# Designing a minibinder against a FixG immunoglobulin-like domain

The target is a FixG C-terminal immunoglobulin-like domain-containing protein from a Deltaproteobacteria bacterium. The site lies mainly on its strands and neighboring loops, which face helices 2 and 3 of a 72-residue binder.

Target sequence: MEPAQSAAPPIALNQVSVEPEQAAGNWKILWRIANLNSQPLELRAVRLPHGQFKSAEQRFQPAIHLSPKESAEFEISVCCDEPEGLVTENAFLIFQVTRLGEQWRIFARVRVTVNSTGTPVAATELITTQKVGFSGVFDRRH

Starting binder: QLESNLSEEEIEEMAKKFVKRMIREGITNAQEVIDRILAIVRRNMKLSEEMEELLVMYLLKYFKEFQERLQQ

Structure prediction before any mutation:
């Protein structure tokens, strides 16, 4: 048994439900996120920056704390005004996360399909993580 | 010198070239591609957090595209 040399994705992410908002093309999407890490995670913010599946940064107040194997749900308003049947590749959710006192970003790539009722359905394809800021590596405590 | 004024288009081109090279070298894990390329970029360039974010998004885009072409 070889230990994972590339870190396993630290989270699992699923769309739970989608409801239309009053403004056309705006959706309230409920997501479920699970901490797959062996250490606690603190989710501070999420945003969907580009493409046809967009939201501004939403800060969690208070931050969402997840113990190992714990799950939580959160809602975010998403703008998606695409015709039925359209598939958007390379949409993202980007999370700002604290783990063991260090800041990380988690990129979740999702594939979005607009179904026959005009509703966006997102499927998570890939999750990667990286530490925020290169200067933190050279800024050793002295 | 390498730190100045990269456009989003230049970031995309750089990402595309890096991913193509990594895939040809046999790297098949997205996290490893990201880690290796960020290490190279951070050693040789000064990108803002926003530009690093764009870089990662383009790396993941092209990783999917090139990986699919080489898989059987």
């Amino acid at each position: 048994m070889e230990p994972a040399q590339s870190a396993a994705p630290p989270i699992a992410l699923n769309q739970v439900s989608v409801e239309p908002e009053q403004a056309a093309g705006n959706w309230k999407i409920l997501w479920r996120i699970a901490n797959l890490n062996s250490q606690p995670l603190e989710l501070r913010a999420v945003r969907l920056p580009h493409g046809q599946f967009k939201s501004a940064e939403q800060r969690f107040q208070p931050a969402i704390h997840l113990s190992p194997k714990e799950s939580a749900e959160f809602e975010i308003s998403v703008c998606c005004d695409e015709p039925e049947g359209l598939v958007t590749e390379n949409a993202f959710l980007i999370f700002q996360v604290t783990r063991l006192g260090e800041q990380w970003r988690i990129f979740a790539r999702v594939r979005v399909t607009v179904n026959s009722t005009g509703t966006p359905v997102a499927a998570t394809e890939l999750i990667t993580t990286q530490k925020v800021g290169f200067s933190g590596v050279f800024d050793r405590r002295h | 010198q390498l730190e100045s004024n990269l456009s989003e288009e230049e970031i995309e081109e750089m990402a595309k070239k890096f991913v193509k090279r990594m895939i040809r070298e046999g790297i098949t894990n997205a996290q490893e591609v990201i880690d290796r390329i960020l290490a190279i970029v951070r050693r040789n360039m000064k990108l803002s957090e926003e530009m690093e974010e764009l870089l990662v998004m383009y790396l993941l885009k092209y990783f999917k595209e090139f990986q699919e072409r080489l898989q059987q």

Every complex here is a model, and every binding outcome is a prediction rather than a measurement. Each variant is compared with the reference, the best design so far. Mutations always belong to the binder, and target residues are labelled as such.

## 1. R42K and L60F

Problem: What follows from R42K in helix 2 and L60F in helix 3?

Solution: The variant is predicted to bind far worse. R42 hydrogen-bonds to the backbone of target K131, a residue the shorter lysine only grazes. F60 touches more of the target than leucine does, but loses the backbone hydrogen bond to target R109, and the binder shifts. The extra contact apparently cannot repay these losses.

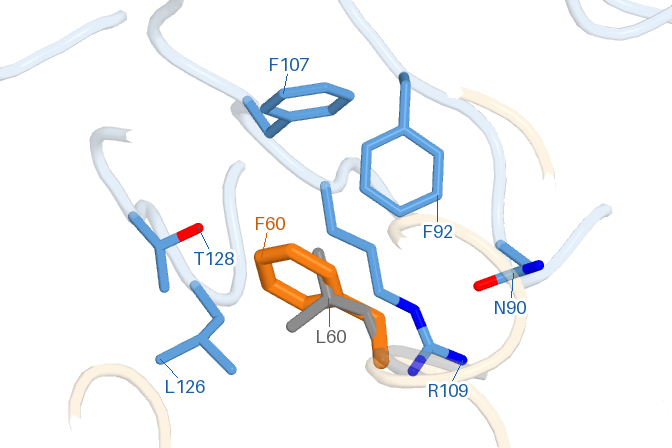
L60F with target F92, F107 and R109; in close-ups the old side chain is gray, the new one orange and target residues blue. Dashes in these pictures mark polar contacts in a single prediction; the description keeps to bonds found in a majority of the models.

## 2. E49F and K64H

Problem: How do two rings fare in place of charges in helix 3?

Solution: The pair underperforms in silico. F49 rests against target Q96, R105 and V132, but cannot form glutamate's salt bridge to target R105. H64 gives up lysine's bridges to target E89 and E125. Packing seems a poor trade for these charge pairs.

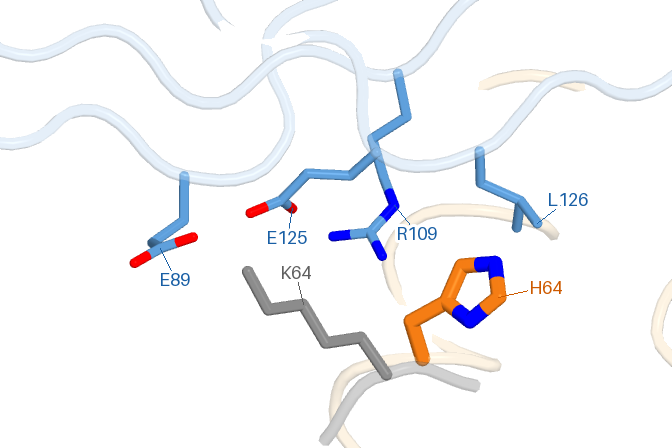
K64H with target E89, R109, E125 and L126.

## 3. Q31F and K61V

Problem: What if two polar residues turn hydrophobic, one in each helix?

Solution: Binding is predicted to weaken greatly. Q31 lies against target T128 and hydrogen-bonds to the backbone of target T129. Phenylalanine's ring cannot make that bond, and meets target Q5 and S6 instead as the pose shifts. V61 keeps target N90 and adds F92, so position 31 is the likelier culprit.

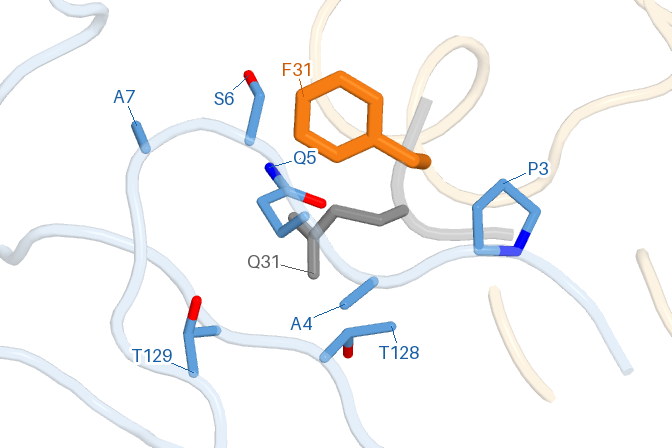
Q31F with target Q5, S6, T128 and T129.

## 4. N29E and I34V

Problem: What comes of N29E in a loop and I34V in helix 2?

Solution: This variant is predicted to bind better and becomes the reference. Both original residues only brush the target; E29 makes no lasting contact, and V34 grazes target T129. Elsewhere, Q31 gains a hydrogen bond to target T129, E52 gains one to target Q130, and L60 reaches target F107. The benefit may be indirect, and neither mutation can claim it alone.

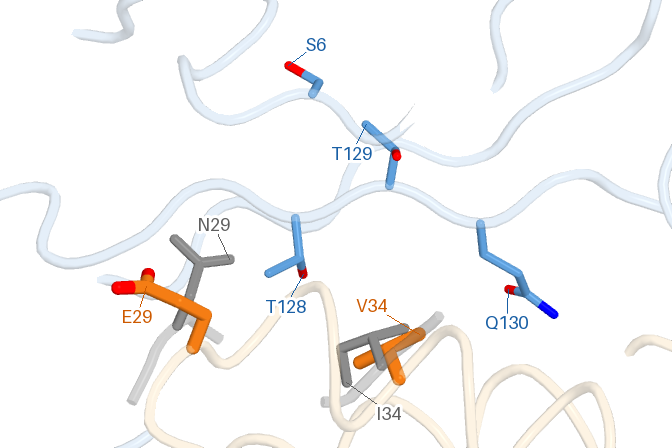
I34V and N29E with target S6, T129 and Q130.

## 5. Q31T and M57F

Problem: How does the interface take a shorter side chain at 31 and an aromatic at 57?

Solution: The pair is computed to be highly unfavorable, and no reliable pose emerges. In the reference, flexible M57 fits among target P49, F92, I94 and F107. A rigid ring may crowd that patch, and threonine may fall short of target T129.

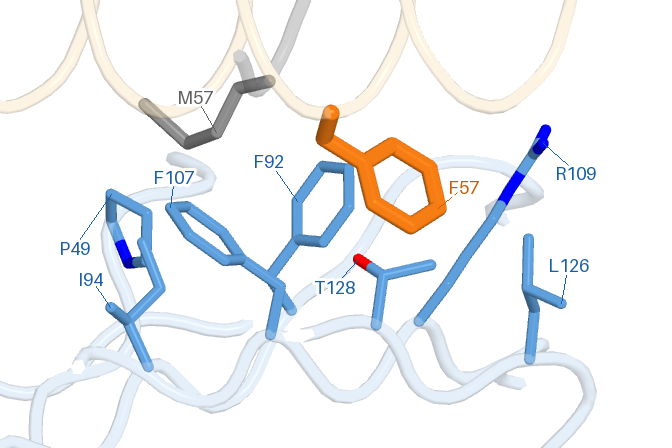
M57F with target P49, F92, I94 and F107.

## 6. Q31T and R42W

Problem: And if Q31T is paired with R42W?

Solution: The variant is predicted to bind much worse. T31 scarcely reaches target T128 and loses the hydrogen bonds to target T129. W42 exchanges the bond to target K131 for contact with target F134. Helix 2 thus loses two polar anchors, a plausible cause.

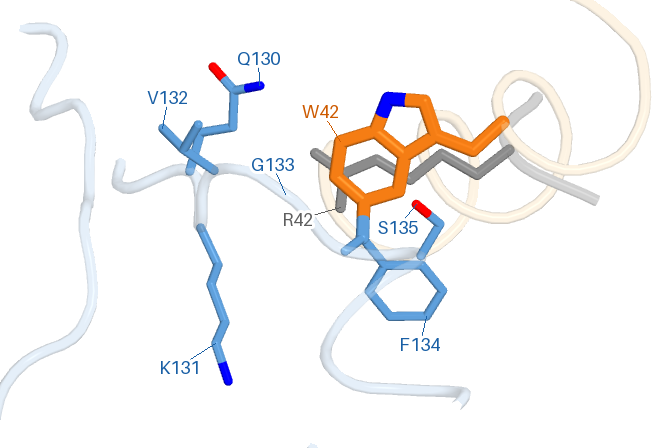
R42W with target K131 and F134.

## 7. E50M and K64R

Problem: What do E50M and K64R do in helix 3?

Solution: They are predicted to weaken binding. E50 only skims target R105, and M50 has no consistent partner. R64 keeps both salt bridges, but its charge sits near target R111 as well as R109. Added repulsion may matter, as may losing E50's negative charge.

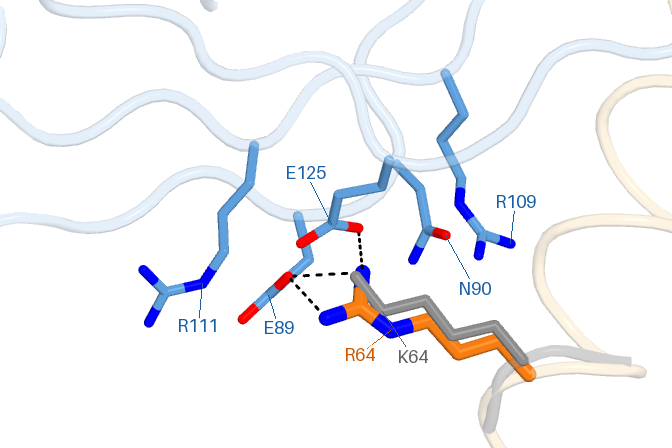
K64R with target E89, R109, R111 and E125.

## 8. A30I and K64I

Problem: How does isoleucine fare at both 30 and 64?

Solution: It underperforms in silico. I30 touches target L126, as alanine does. I64 lies against target R109 and L126, but the bridges to target E89 and E125 vanish and the pose shifts. Hydrophobic contact again seems unable to replace them.

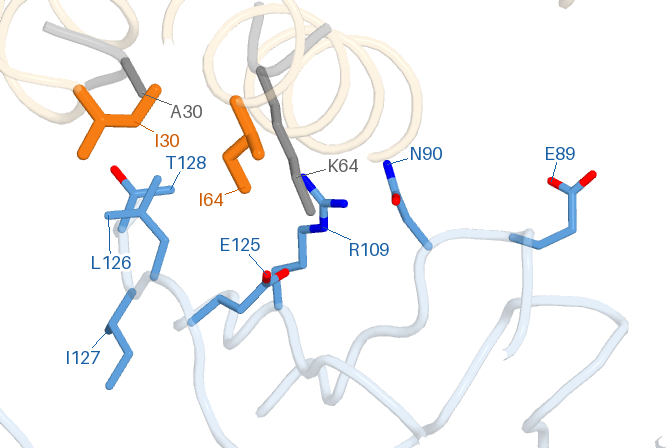
K64I and A30I with target E89, R109, E125 and L126.

## 9. E32R and K61R

Problem: What does arginine bring to positions 32 and 61?

Solution: The pair is predicted to be harmful. Position 32 stays clear of the target, and R61 meets target N90 just as lysine does. The hydrogen bonds gained in variant 4 disappear, but the mutated residues' own contacts do not explain why.

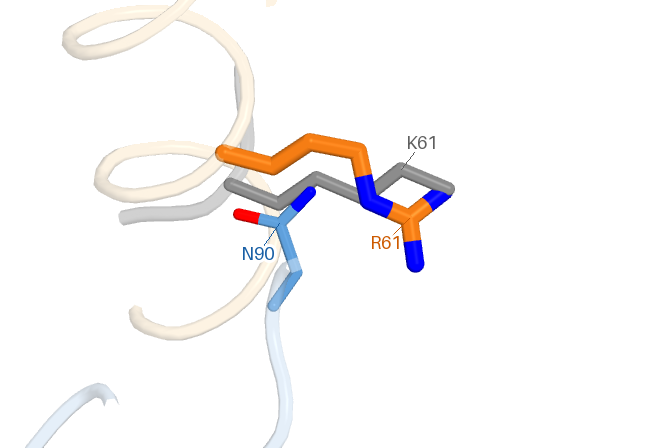
K61R with target N90.

## 10. E53D and L60H

Problem: What happens with a shorter acid at 53 and histidine at 60?

Solution: Predicted binding is worse. D53 keeps the salt bridge to target R105 but loses the one to target R47. H60 hydrogen-bonds to target T128, yet loses target F107 and the backbone bond to target R109. A polar ring may suit this largely hydrophobic spot poorly, though either mutation could be responsible.

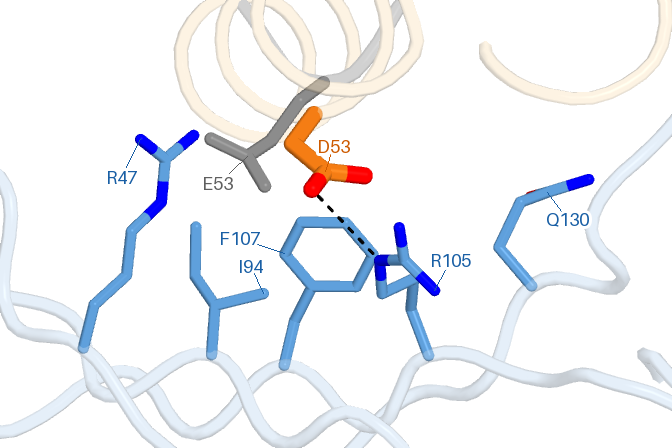
E53D with target R47, I94, R105 and F107.

## 11. R42W and E65M

Problem: How does R42W do alongside E65M?

Solution: The combination is computed to be unfavorable. W42 loses the bond to target K131 and only brushes target G136 and D139, while the binder shifts. M65 gives up a marginal contact with target N90. Tryptophan appears unable to stand in for arginine's hydrogen bond.

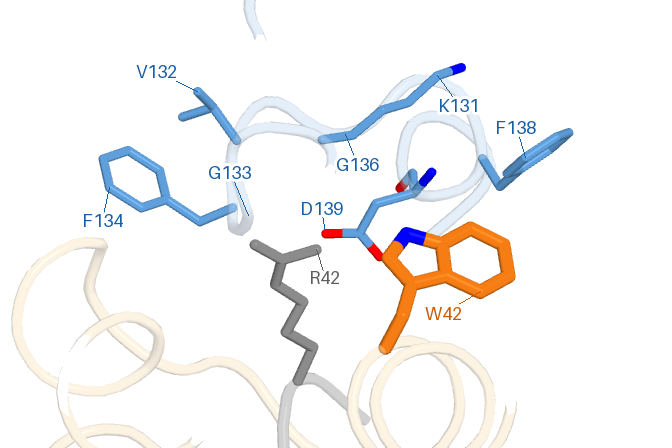
R42W with target K131, G136 and D139.

## 12. E49D and K61Q

Problem: What results from shortening the acid at 49 and neutralizing 61?

Solution: The variant underperforms badly in silico, with no dependable pose. In the reference, E49 bridges to target R105 and touches target V132, while K61 rests on target N90. Aspartate may lack the reach, but there are no new contacts to confirm that.

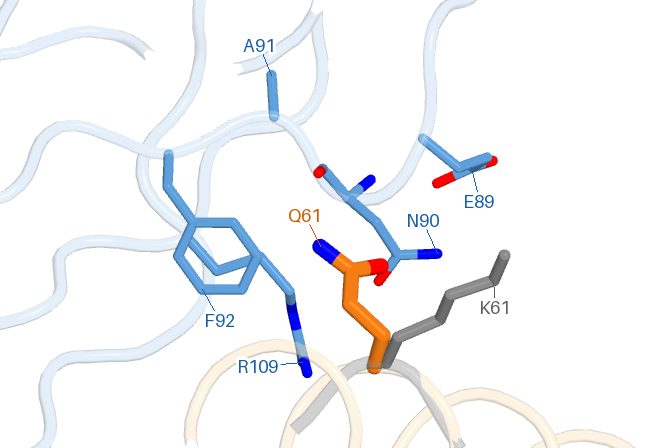
K61Q laid onto the reference pose, with target E89, N90 and F92.

## 13. Q31L and K64E

Problem: What about leucine at 31 with a charge reversal at 64?

Solution: These mutations are predicted to be very harmful, and the pose is uncertain. Leucine lacks the amide that bonds to target T129. E64 would face the negative charges of target E89 and E125, probably turning attraction into repulsion.

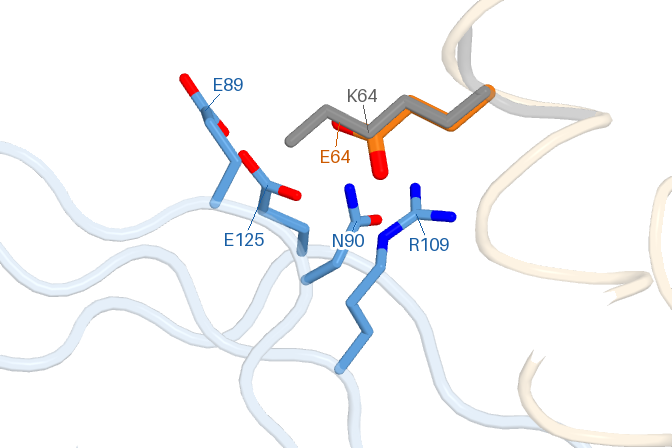
K64E laid onto the reference pose, with target E89, R109 and E125.

## 14. V34S and E53A

Problem: How do small side chains fare at 34 and 53?

Solution: The variant is predicted to bind far worse, in a different pose. S34, like valine, hardly meets the target. A53 touches target F92 and F107 but cannot bridge to target R47 or R105, suggesting that an acid here helps position helix 3.

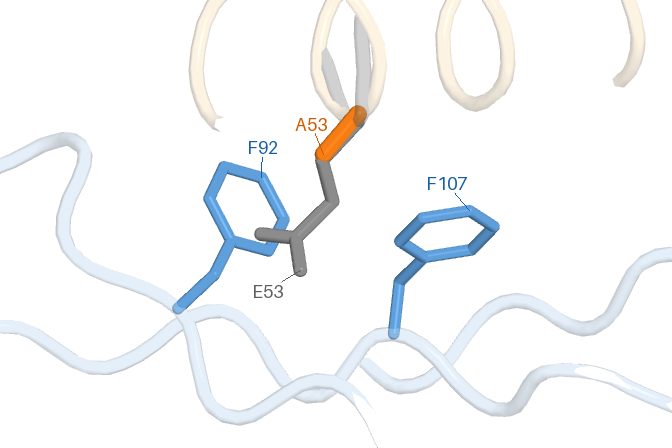
E53A with target F92 and F107, the old binder laid onto the new pose.

## 15. A30P and E53D

Problem: What if E53D comes with proline at 30?

Solution: The pair outperforms in silico and becomes the reference. P30 keeps contact with target L126 and may stiffen the start of helix 2. D53 now bridges to both target R47 and R105 while lying against target I94 and F107. L60 gains target L126, although several hydrogen bonds elsewhere are lost. Compared with variant 10, this suggests that aspartate's value depends on its context.

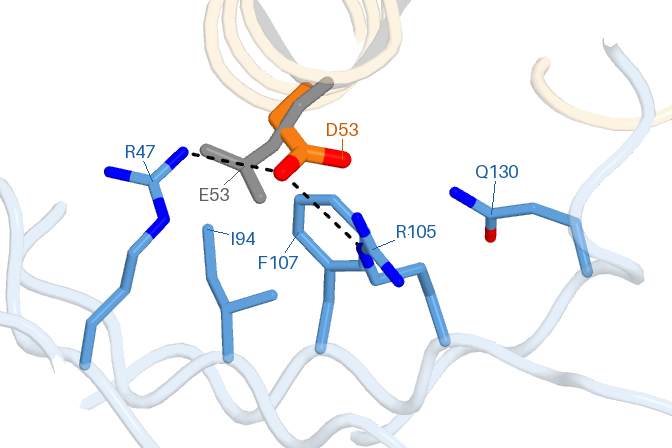
E53D with target R47, I94, R105 and F107.

## 16. D53E and E65V

Problem: What does returning to glutamate at 53 do, together with E65V?

Solution: It is predicted to weaken binding. E53 keeps both salt bridges but trades packing against target I94 for target R105. V65 loses a faint contact with target N90. Aspartate may fit this reference better, but E65V could also account for the result.

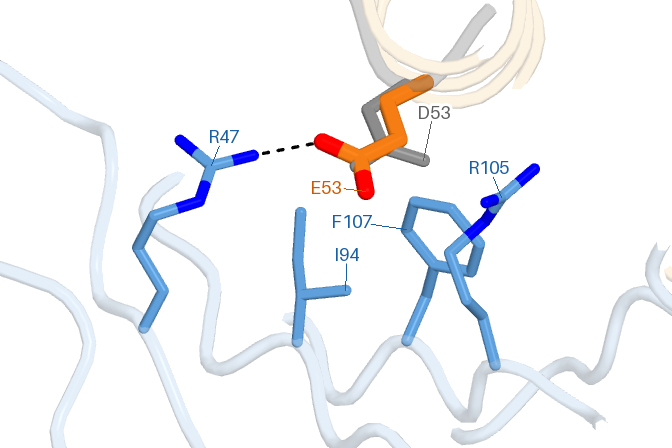
D53E with target R47, R105 and F107.

## 17. R42H and V56Y

Problem: What follows from histidine at 42 and tyrosine at 56?

Solution: The variant is predicted to bind worse. Y56 keeps valine's contact with target F107 and adds hydrogen bonds to target T128 and T129. H42, however, loses target K131 and G133. That loss may outweigh tyrosine's gains, though neither mutation is tested alone.

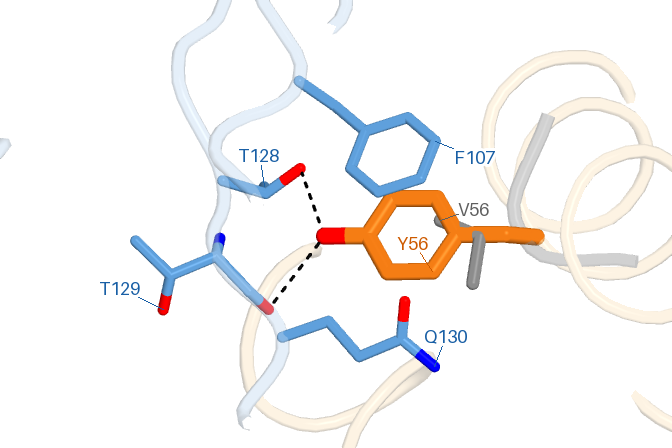
V56Y with target F107, T128, T129 and Q130.

## What this target wants

The best design is variant 15, carrying N29E, A30P, I34V and E53D. It is predicted to bind far better than the start, with a confidently modeled interface.

Final binder: QLESNLSEEEIEEMAKKFVKRMIREGITEPQEVVDRILAIVRRNMKLSEEMEDLLVMYLLKYFKEFQERLQQ

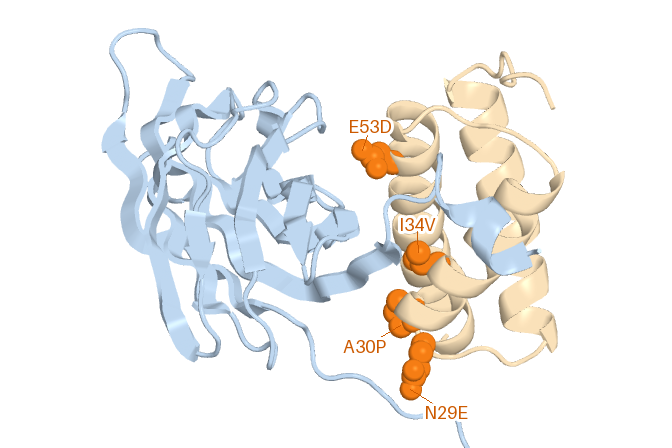
The final complex, with the target pale blue, the binder pale orange and side chains that differ from the start as orange spheres.

Because mutations come in pairs, each position's role is an inference. In helix 2, the predictions favor long hydrogen-bond donors, Q31 and R42, for the backbones of target T129 and K131. Compact P30 sits against target L126, and L38 against target Q130.

In helix 3, they favor a nonaromatic hydrophobic center, V56, M57 and L60, over the patch around target F92 and F107. Matched charges flank it: E49 for target R105, D53 for target R47 and R105, and K64 for target E89 and E125. K61 rests against target N90.

The predictions argue against trading these hydrogen bonds and salt bridges for hydrophobic bulk, putting rings in the center, or assuming that a replacement of the same charge is harmless.